# Designing a minibinder against LptC

The target was LptC, a periplasmic protein of the transporter that exports lipopolysaccharide, here from an unclassified betaproteobacterium. The sequence used may represent just one domain.

Target sequence: MLLLGGLTLWLRQAIEPPQPPGSSVASHEPVAVVERFTMTQLDAQGLPEYRLSAEKMLHFADERLTELIQPRLVRTQADSTLTVLADRGRVEHGYREAHFYDNVRLVRAQKRKPSELQVQTDYLHVIPDRDLARTDRRVTITQGSSKLSGVGMEYDRSSGQLRLLSAVKGTFDAKKK

Starting minibinder, 69 residues: DPPTYSFDLDSADGPDLEVVVDIDDLDTGELTVYNKDNDASFKLDVADAPEDDDGDVNFPADGLEDADQ

Modelled complex:
Amino acid sequence: MLLLGGLTLWLRQAIEPPQPPGSSVASHEPVAVVERFTMTQLDAQGLPEYRLSAEKMLHFADERLTELIQPRLVRTQADSTLTVLADRGRVEHGYREAHFYDNVRLVRAQKRKPSELQVQTDYLHVIPDRDLARTDRRVTITQGSSKLSGVGMEYDRSSGQLRLLSAVKGTFDAKKK
Amino acid sequence: DPPTYSFDLDSADGPDLEVVVDIDDLDTGELTVYNKDNDASFKLDVADAPEDDDGDVNFPADGLEDADQ
Repeated sequence: MLLLGGLTLWLRQAIEPPQPPGSSVASHEPVAVVERFTMTQLDAQGLPEYRLSAEKMLHFADERLTELIQPRLVRTQADSTLTVLADRGRVEHGYREAHFYDNVRLVRAQKRKPSELQVQTDYLHVIPDRDLARTDRRVTITQGSSKLSGVGMEYDRSSGQLRLLSAVKGTFDAKKK
Repeated sequence: DPPTYSFDLDSADGPDLEVVVDIDDLDTGELTVYNKDNDASFKLDVADAPEDDDGDVNFPADGLEDADQ
């Protein structure tokens, strides 16, 4: 297979010349477009951990940038499903981090609960390897008639703790204890 | 229509407060409140707190500085 080295040089030569720094705006054309994109990330045992999908995926090689249109991130467990939805997304660092923008919803559905937990915000940063989802934006969290809001949020999936960083308000029904 | 309990921890001149809730316990109204300046903490059960005349939950701000230290 002595042609493998020549093939890579030939492919590089067939691609447009390298773009100069600071001109990526003028060359906003992706090198790959995938419609109805789907990817499954596996854990260390080779079992499905997360599924990421989108209506479109745009890959920009010179920036190592992948943009997503209508992204959807799903983690399914035995008794629950965690879903993140947004209008736009961005994947960085070899697909190990995801950023969700505009009309972001994090939805947790448990089979034994009648109401889904929903988090709404303008931005969410998800780092699956660290079991972390976070934002510095305003968030609204609802489940049934319970409501909690604040500015800034960190969700740690490993502990199950959801942390609101400031300006916290809440409303809950009066229920028998 | 059952009554609701509400609280507001947004204080311009008070301690810098953070709230932690177990995601499975959101609908119970049990919260942990942390003072970020000294790591003191206080548990708040919104459904157990006494209401004021307007139905608002009164939050005892003085207790946060002495809790959990």

All structures and all shifts in binding described here were computed, and none was measured. Residues numbered above 100 belong to the target, and lower numbers belong to the binder.

The site consisted mostly of β-strands. In the starting model, the binder's first strand made backbone hydrogen bonds with target G170, F172 and A174, and its second strand did so with L162 and L164. A binder loop spanning positions 23 to 27 lay against target R108, K113, L117 and L148. Each variant was compared with the parent, meaning the best design up to that point.

## 1. Positions 7 and 27

The first variant combined F to A at position 7 with D to S at position 27, and was predicted to bind more loosely than the parent. No reliable bound structure emerged. In the parent, F7 on the first strand lay against target L148, V168, K169, G170 and F172, while D27 formed a salt bridge with K113. Alanine would leave most of the ring's space empty, and serine has no charge to offer a lysine. Either loss could have mattered, and both changes were dropped.

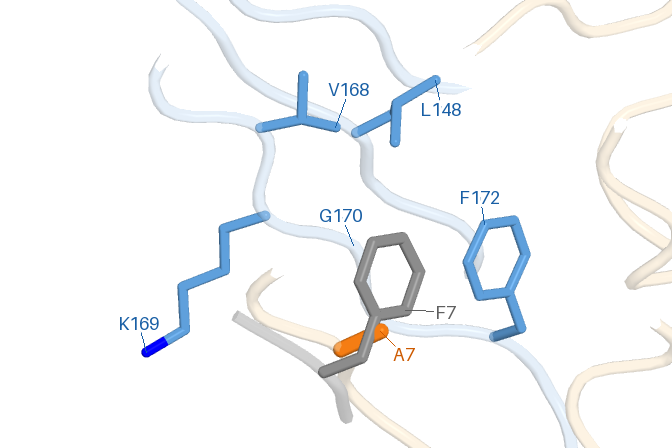
F to A at position 7 near target L148, V168 and F172, with the old side chain in gray, the new one in orange and target residues in blue. Here and below, any dashes link polar atoms that lie close in one sampled model; only those that persist from model to model count as bonds in the text.

## 2. Positions 8 and 18

When D to S at position 8 and E to R at position 18 were introduced, the prediction was looser binding. The model could not place this variant with confidence. The parent had salt bridges from D8 on the first strand to target K169, and from E18 on the second to R163. Serine removed one negative charge and arginine reversed the other, a plausible handicap against two basic partners. The parent stayed.

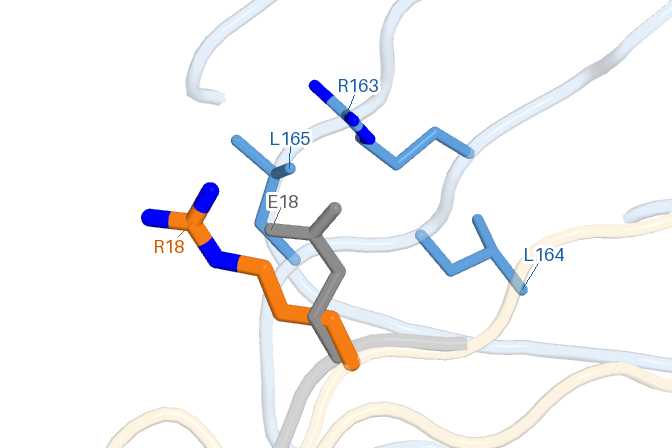
E to R at position 18, with target R163, L164 and L165.

## 3. Positions 17, 19, 31 and 36

Changing L to M at position 17, V to Q at position 19, L to W at position 31 and K to F at position 36 was expected to weaken binding. The bound arrangement was again uncertain. In the parent, L17 and L31 only grazed the target, V19 rested on V168, and K36 hydrogen-bonded to the backbone of L165. Glutamine brought a polar group to a nonpolar contact, phenylalanine could not supply the lysine's bond, and tryptophan added bulk. The blame could not be apportioned, and the set was discarded.

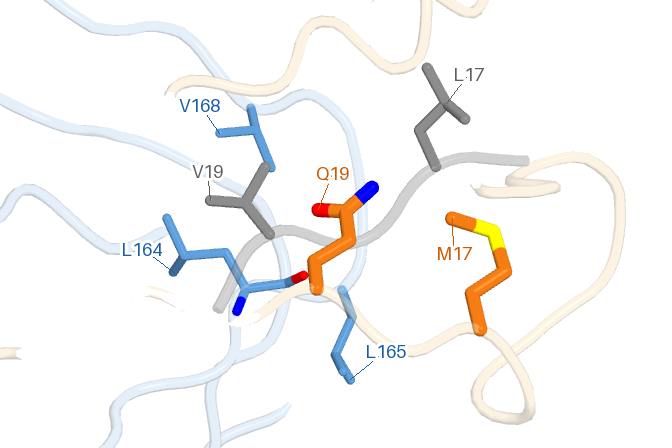
V to Q at position 19 and L to M at position 17, with target L164, L165 and V168.

## 4. Positions 23 and 27

Owing to I to V at position 23 and D to E at position 27, the modelled complex strengthened. The smaller V23 kept the isoleucine's contacts with target R108, L117, Y155 and G160, including the backbone bond to G160, and also touched L162. E27 gave up the salt bridge with K113 and lay against Q143 instead. The loop may have settled more snugly, though neither change was tested alone. This variant became the parent.

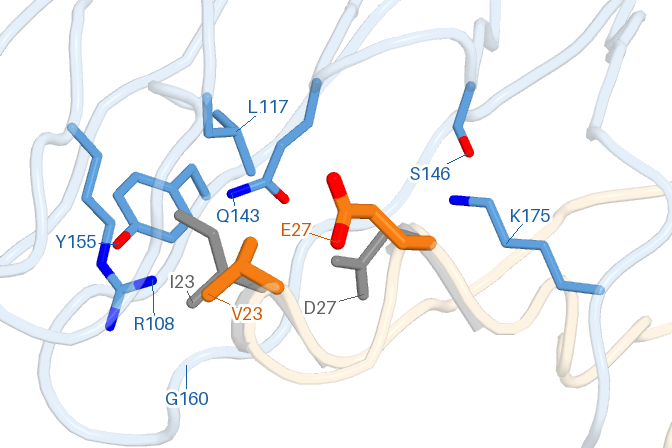
I to V at position 23 and D to E at position 27, with target residues including R108, L117, Q143 and Y155.

## 5. Positions 9 and 18

Next came L to Y at position 9 with E to R at position 18, predicted to bind far more loosely than the parent. There was no trustworthy structure to inspect. L9, just past the first strand, had touched target V168 and bonded to its backbone, and a tyrosine may not have fitted there. R18 again replaced a salt bridge to R163 with a like charge. Both variants carrying that reversal fared poorly, but each included a second change. Neither change was kept.

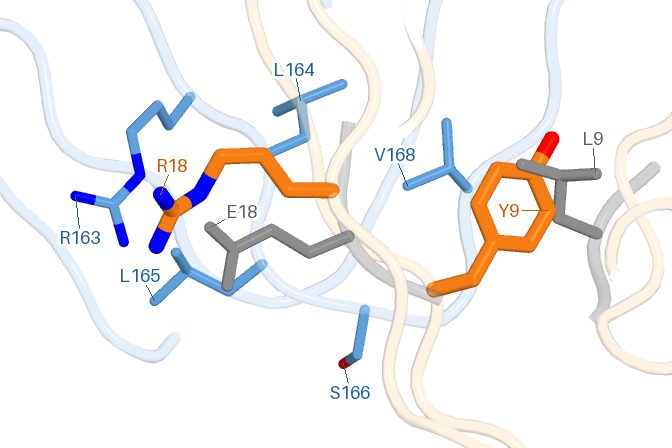
E to R at position 18 and L to Y at position 9, with target R163, L165 and V168.

## 6. Positions 26 and 27

With L to F at position 26 and E to Q at position 27, the calculation gave tighter binding. L26 had reached target L117 and L148. The phenylalanine kept both and extended to I141, T142, Q143 and S146, suggesting that the leucine had left part of a largely nonpolar patch uncovered. Q27 stayed against Q143 and added a hydrogen bond to its backbone. Either could have contributed, and both were carried forward.

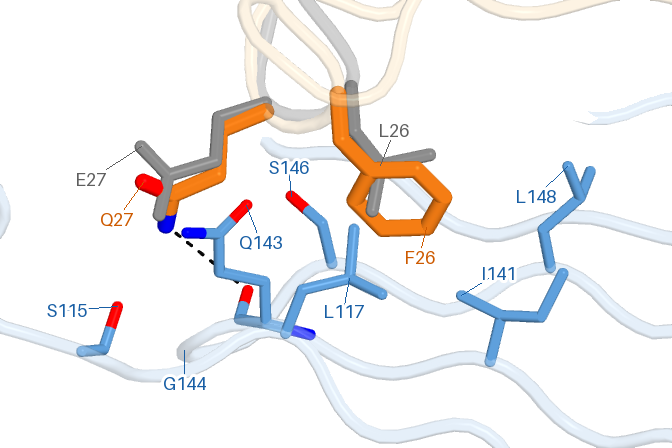
L to F at position 26 and E to Q at position 27, with target L117, I141, Q143, S146 and L148.

## 7. Positions 2, 3, 4 and 19

Changing P to E at position 2, P to I at position 3, T to N at position 4 and V to L at position 19 was expected to weaken binding. Several contacts looked useful: N4 hydrogen-bonded to target D173, and L19 reached L148 as well as V168. I3 kept its backbone bond to A174 while its packing moved to K176. However, E2 put a negative charge near D173, which the proline had only brushed, and F26 lost touch with T142. Repulsion may have outweighed the gains, and the parent was retained.

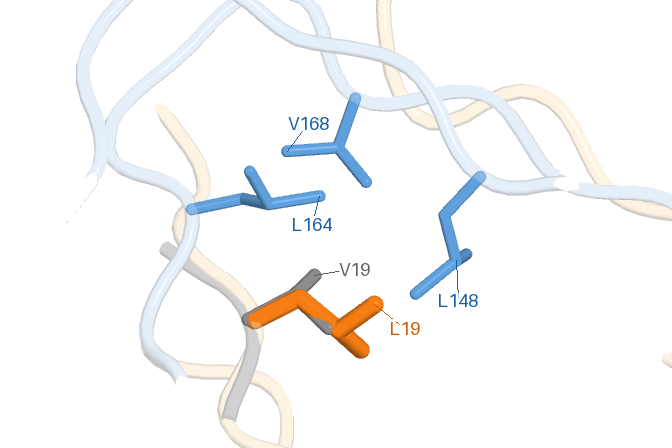
V to L at position 19, with target L148, L164 and V168.

## 8. Position 26

Owing to F to R at position 26, the predicted complex weakened greatly. The model found no convincing way to dock it. The ring had covered a patch that included target L117, I141 and L148, where arginine's charged tip would probably be stripped of water without finding an acidic partner. As this was a single change, the loss could be assigned to position 26, and F26 stayed.

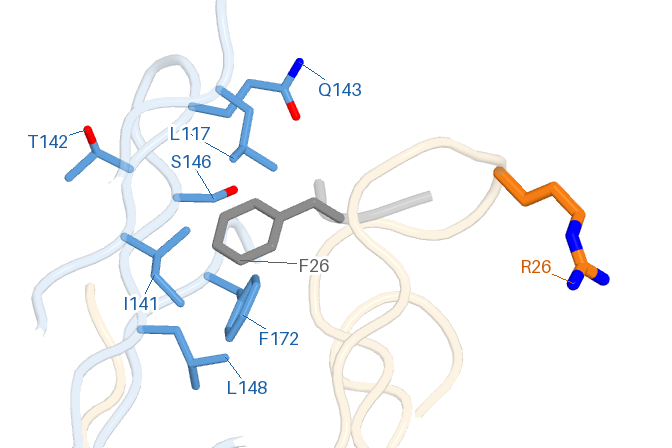
F to R at position 26, with the variant laid onto the earlier design's pose beside target L117, I141, L148 and F172.

## 9. Position 5

The variant with Y to R at position 5 was predicted to bind more tightly than the parent. Like the tyrosine, R5 on the first strand made a backbone bond with target F172 and touched A174, so the contacts did not explain the gain. A positive charge might suit the nearby D173, but no salt bridge appeared. R5 was carried forward.

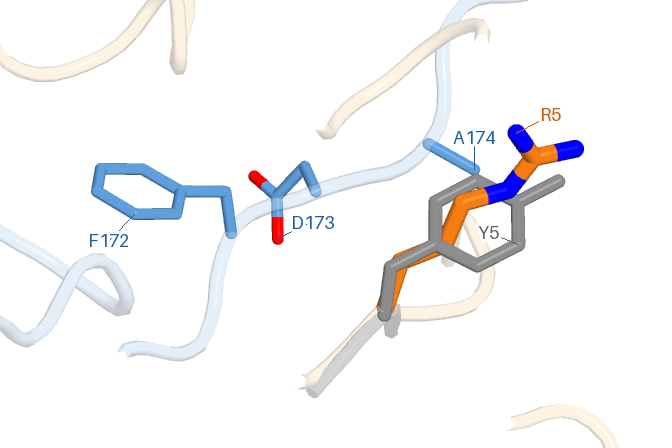
Y to R at position 5, with target F172, D173 and A174.

## 10. Positions 3, 17, 20 and 27

When P to V at position 3, L to M at position 17, V to T at position 20 and Q to L at position 27 were introduced, the prediction was tighter binding. V3 kept the backbone bond to target A174 but not the packing. M17 stayed at the fringe, T20 touched Q161 and R163 as valine had, and L27 lay on Q143 without the glutamine's hydrogen bond.

Elsewhere, binder V21 gained a contact with L148, while T4 and R5 lost some packing. Valine and threonine both suit β-strands, which may have helped, but the contacts offered no clear cause. All four changes entered the parent.

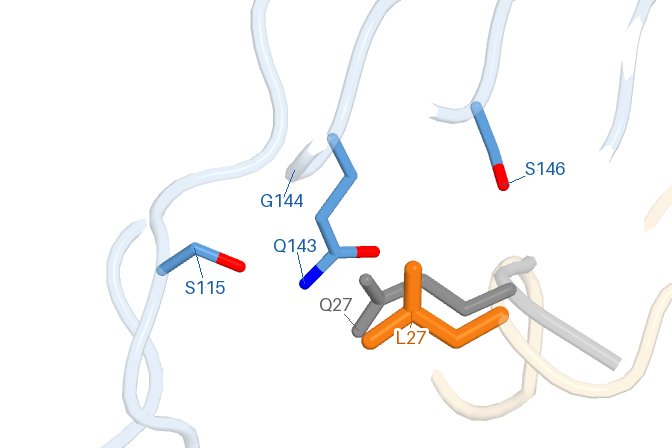
Q to L at position 27, with target S115, Q143, G144 and S146.

## 11. Positions 7, 10, 26 and 36

Changing F to Y at position 7, D to N at position 10, F to Y at position 26 and K to R at position 36 was expected to weaken binding severely. Y7 lost target V168, N10 lost K169, and R36 preserved the bond to the L165 backbone. The largest difference was at position 26, where tyrosine left the patch around L117, I141, L148 and F172 and merely skimmed K113 and Q143.

Binder L27 picked up contacts, but T20, V23 and D24 each lost one. The hydroxyl of Y26 may have been unwelcome in the nonpolar patch, although the other changes could share the blame. None was adopted.

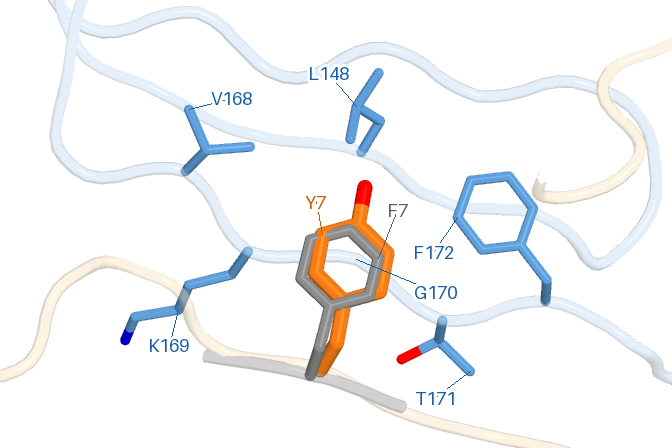
F to Y at position 7, with target L148, V168, G170 and F172.

## 12. Positions 1 and 27

After D to G at position 1 and L to E at position 27, the modelled complex held about as well as before. Position 1 had no lasting target contact in either form. E27 lay against target Q143 just as leucine had, and F26 added contacts with T142 and K147. Position 27 thus seemed to accept quite different side chains. With no clear gain, the parent stayed.

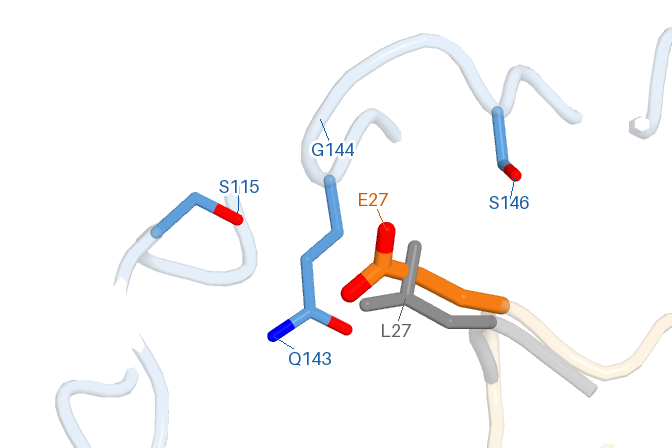
L to E at position 27, with target S115, Q143, G144 and S146.

## 13. Position 9

The variant with L to I at position 9 was predicted to bind far more loosely than the parent. I9 still touched target V168 and bonded to its backbone. The losses were elsewhere: binder F7 came away from V168, T20 from R163 and V21 from L148. Isoleucine branches closer to the backbone than leucine, and that shape may have nudged both strands out of their best fit. L9 was kept.

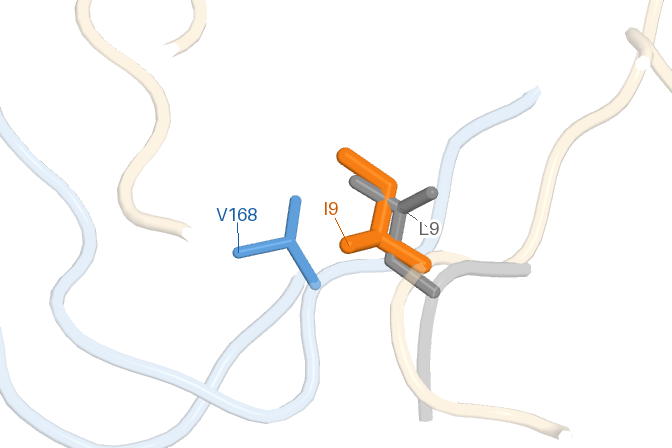
L to I at position 9, with target V168.

## 14. Position 7

With F to S at position 7, the calculation gave much looser binding. Serine held none of the phenylalanine's contacts, not even the backbone bond to target G170. The binder shifted, V3 and R5 lost their backbone bonds to A174 and F172, and P2 left D173. The ring therefore appeared to anchor the whole first strand, a reading consistent with the earlier alanine variant. The parent kept F7.

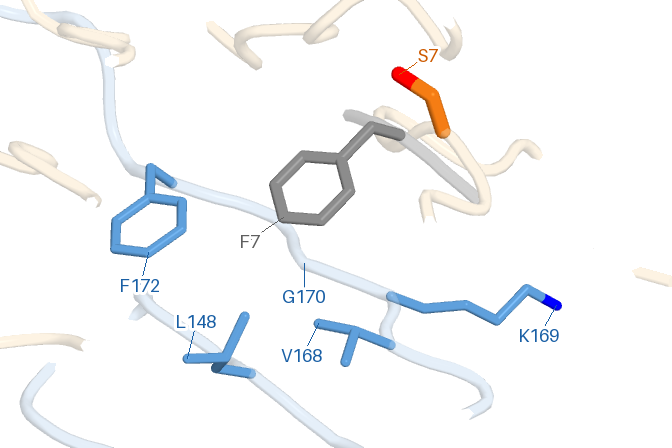
F to S at position 7, with target L148, V168, K169, G170 and F172.

## 15. Position 2

Changing P to Y at position 2 was expected to leave binding about as it was. The tyrosine traded the proline's contact with target D173 for contacts with A174 and K175, and binder D1 gained a backbone bond with K176. These contacts between chain ends were perhaps too mobile to count for much. The change was not carried forward.

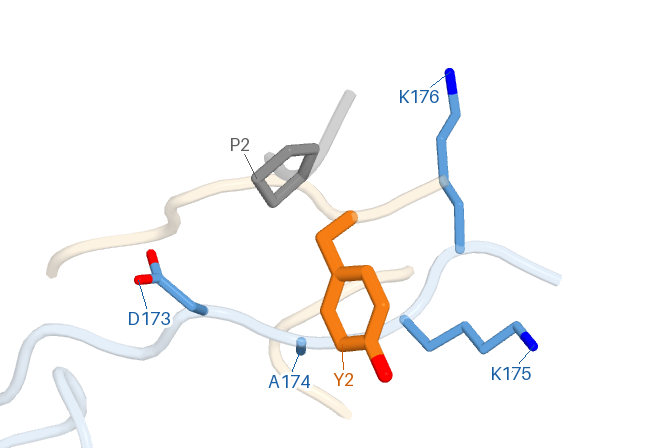
P to Y at position 2, with target D173, A174, K175 and K176.

## 16. Positions 2 and 31

Owing to P to Y at position 2 together with L to F at position 31, the predicted complex weakened. Y2 made the same contacts as in the previous variant, where it had been neutral, which pointed to F31. On the third strand, F31 touched target F172 as leucine had, but F7 lost V168, T20 lost R163 and V21 lost L148. The larger side chain may have crowded its neighbors. The parent was retained.

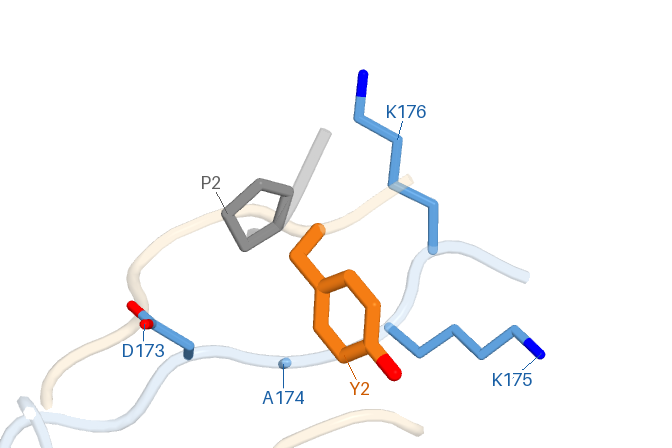
P to Y at position 2, shown with target D173 through K176.

## 17. Positions 26, 27, 60 and 63

This variant carried F to L at position 26, L to D at position 27, P to R at position 60 and G to D at position 63, and was predicted to bind more loosely than the parent. The first two changes restored starting residues. L26 reached only target L117 and L148, and D27 left Q143 to regain its salt bridge with K113.

Positions 60 and 63 made no lasting target contact before or after, while P2 lost D173 and T20 lost R163. The smaller footprint at position 26 was a likely cause, though it was not isolated. The changes were dropped.

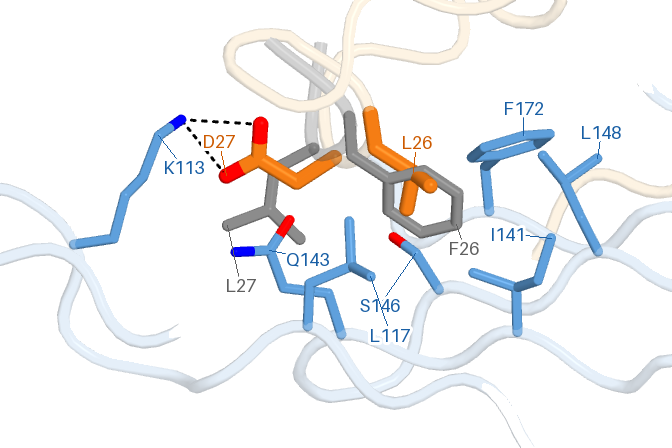
F to L at position 26 and L to D at position 27, with target K113, L117, I141, Q143 and L148.

## The resulting design

The best design was variant 10, which differed from the start by carrying V3, R5, M17, T20, V23, F26 and L27. It was predicted to bind far better than the starting design, and its interface was modelled with confidence.

Final sequence: DPVTRSFDLDSADGPDMEVTVDVDDFLTGELTVYNKDNDASFKLDVADAPEDDDGDVNFPADGLEDADQ

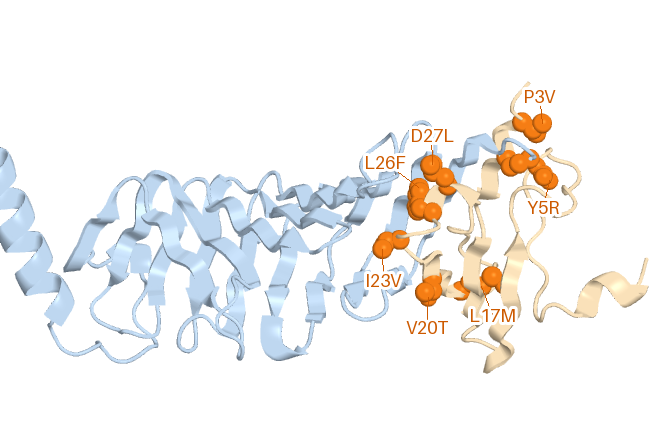
The whole final complex, with the target in pale blue, the binder in pale orange and side chains that differ from the start as orange spheres.

## What this target wants from a binder

The predictions favored two binder strands paired with the target's backbone, one along G170 to A174 and the other along G160 to L164, supported by closely fitted nonpolar side chains. Phenylalanine was preferred at position 7, against target L148, V168 and F172, and at position 26, against L117, I141 and L148. Single changes to serine at 7 or arginine at 26 were very costly. Leucine was favored over isoleucine at position 9 and over phenylalanine at 31, and the best design had valines at 19, 21 and 23.

Around this core, the best model kept acidic D8, E18 and D24 opposite target K169, R163 and R108, though none was tested alone. Arginine was favored over tyrosine at position 5 for reasons that remained unclear. Position 27 accepted several side chains resting on Q143, and positions 1 and 2 allowed some variation.

The predictions argued against shrinking either phenylalanine, making it more polar, or reshaping the leucines at 9 and 31. More tentatively, they argued against placing like charges beside target R163 or D173.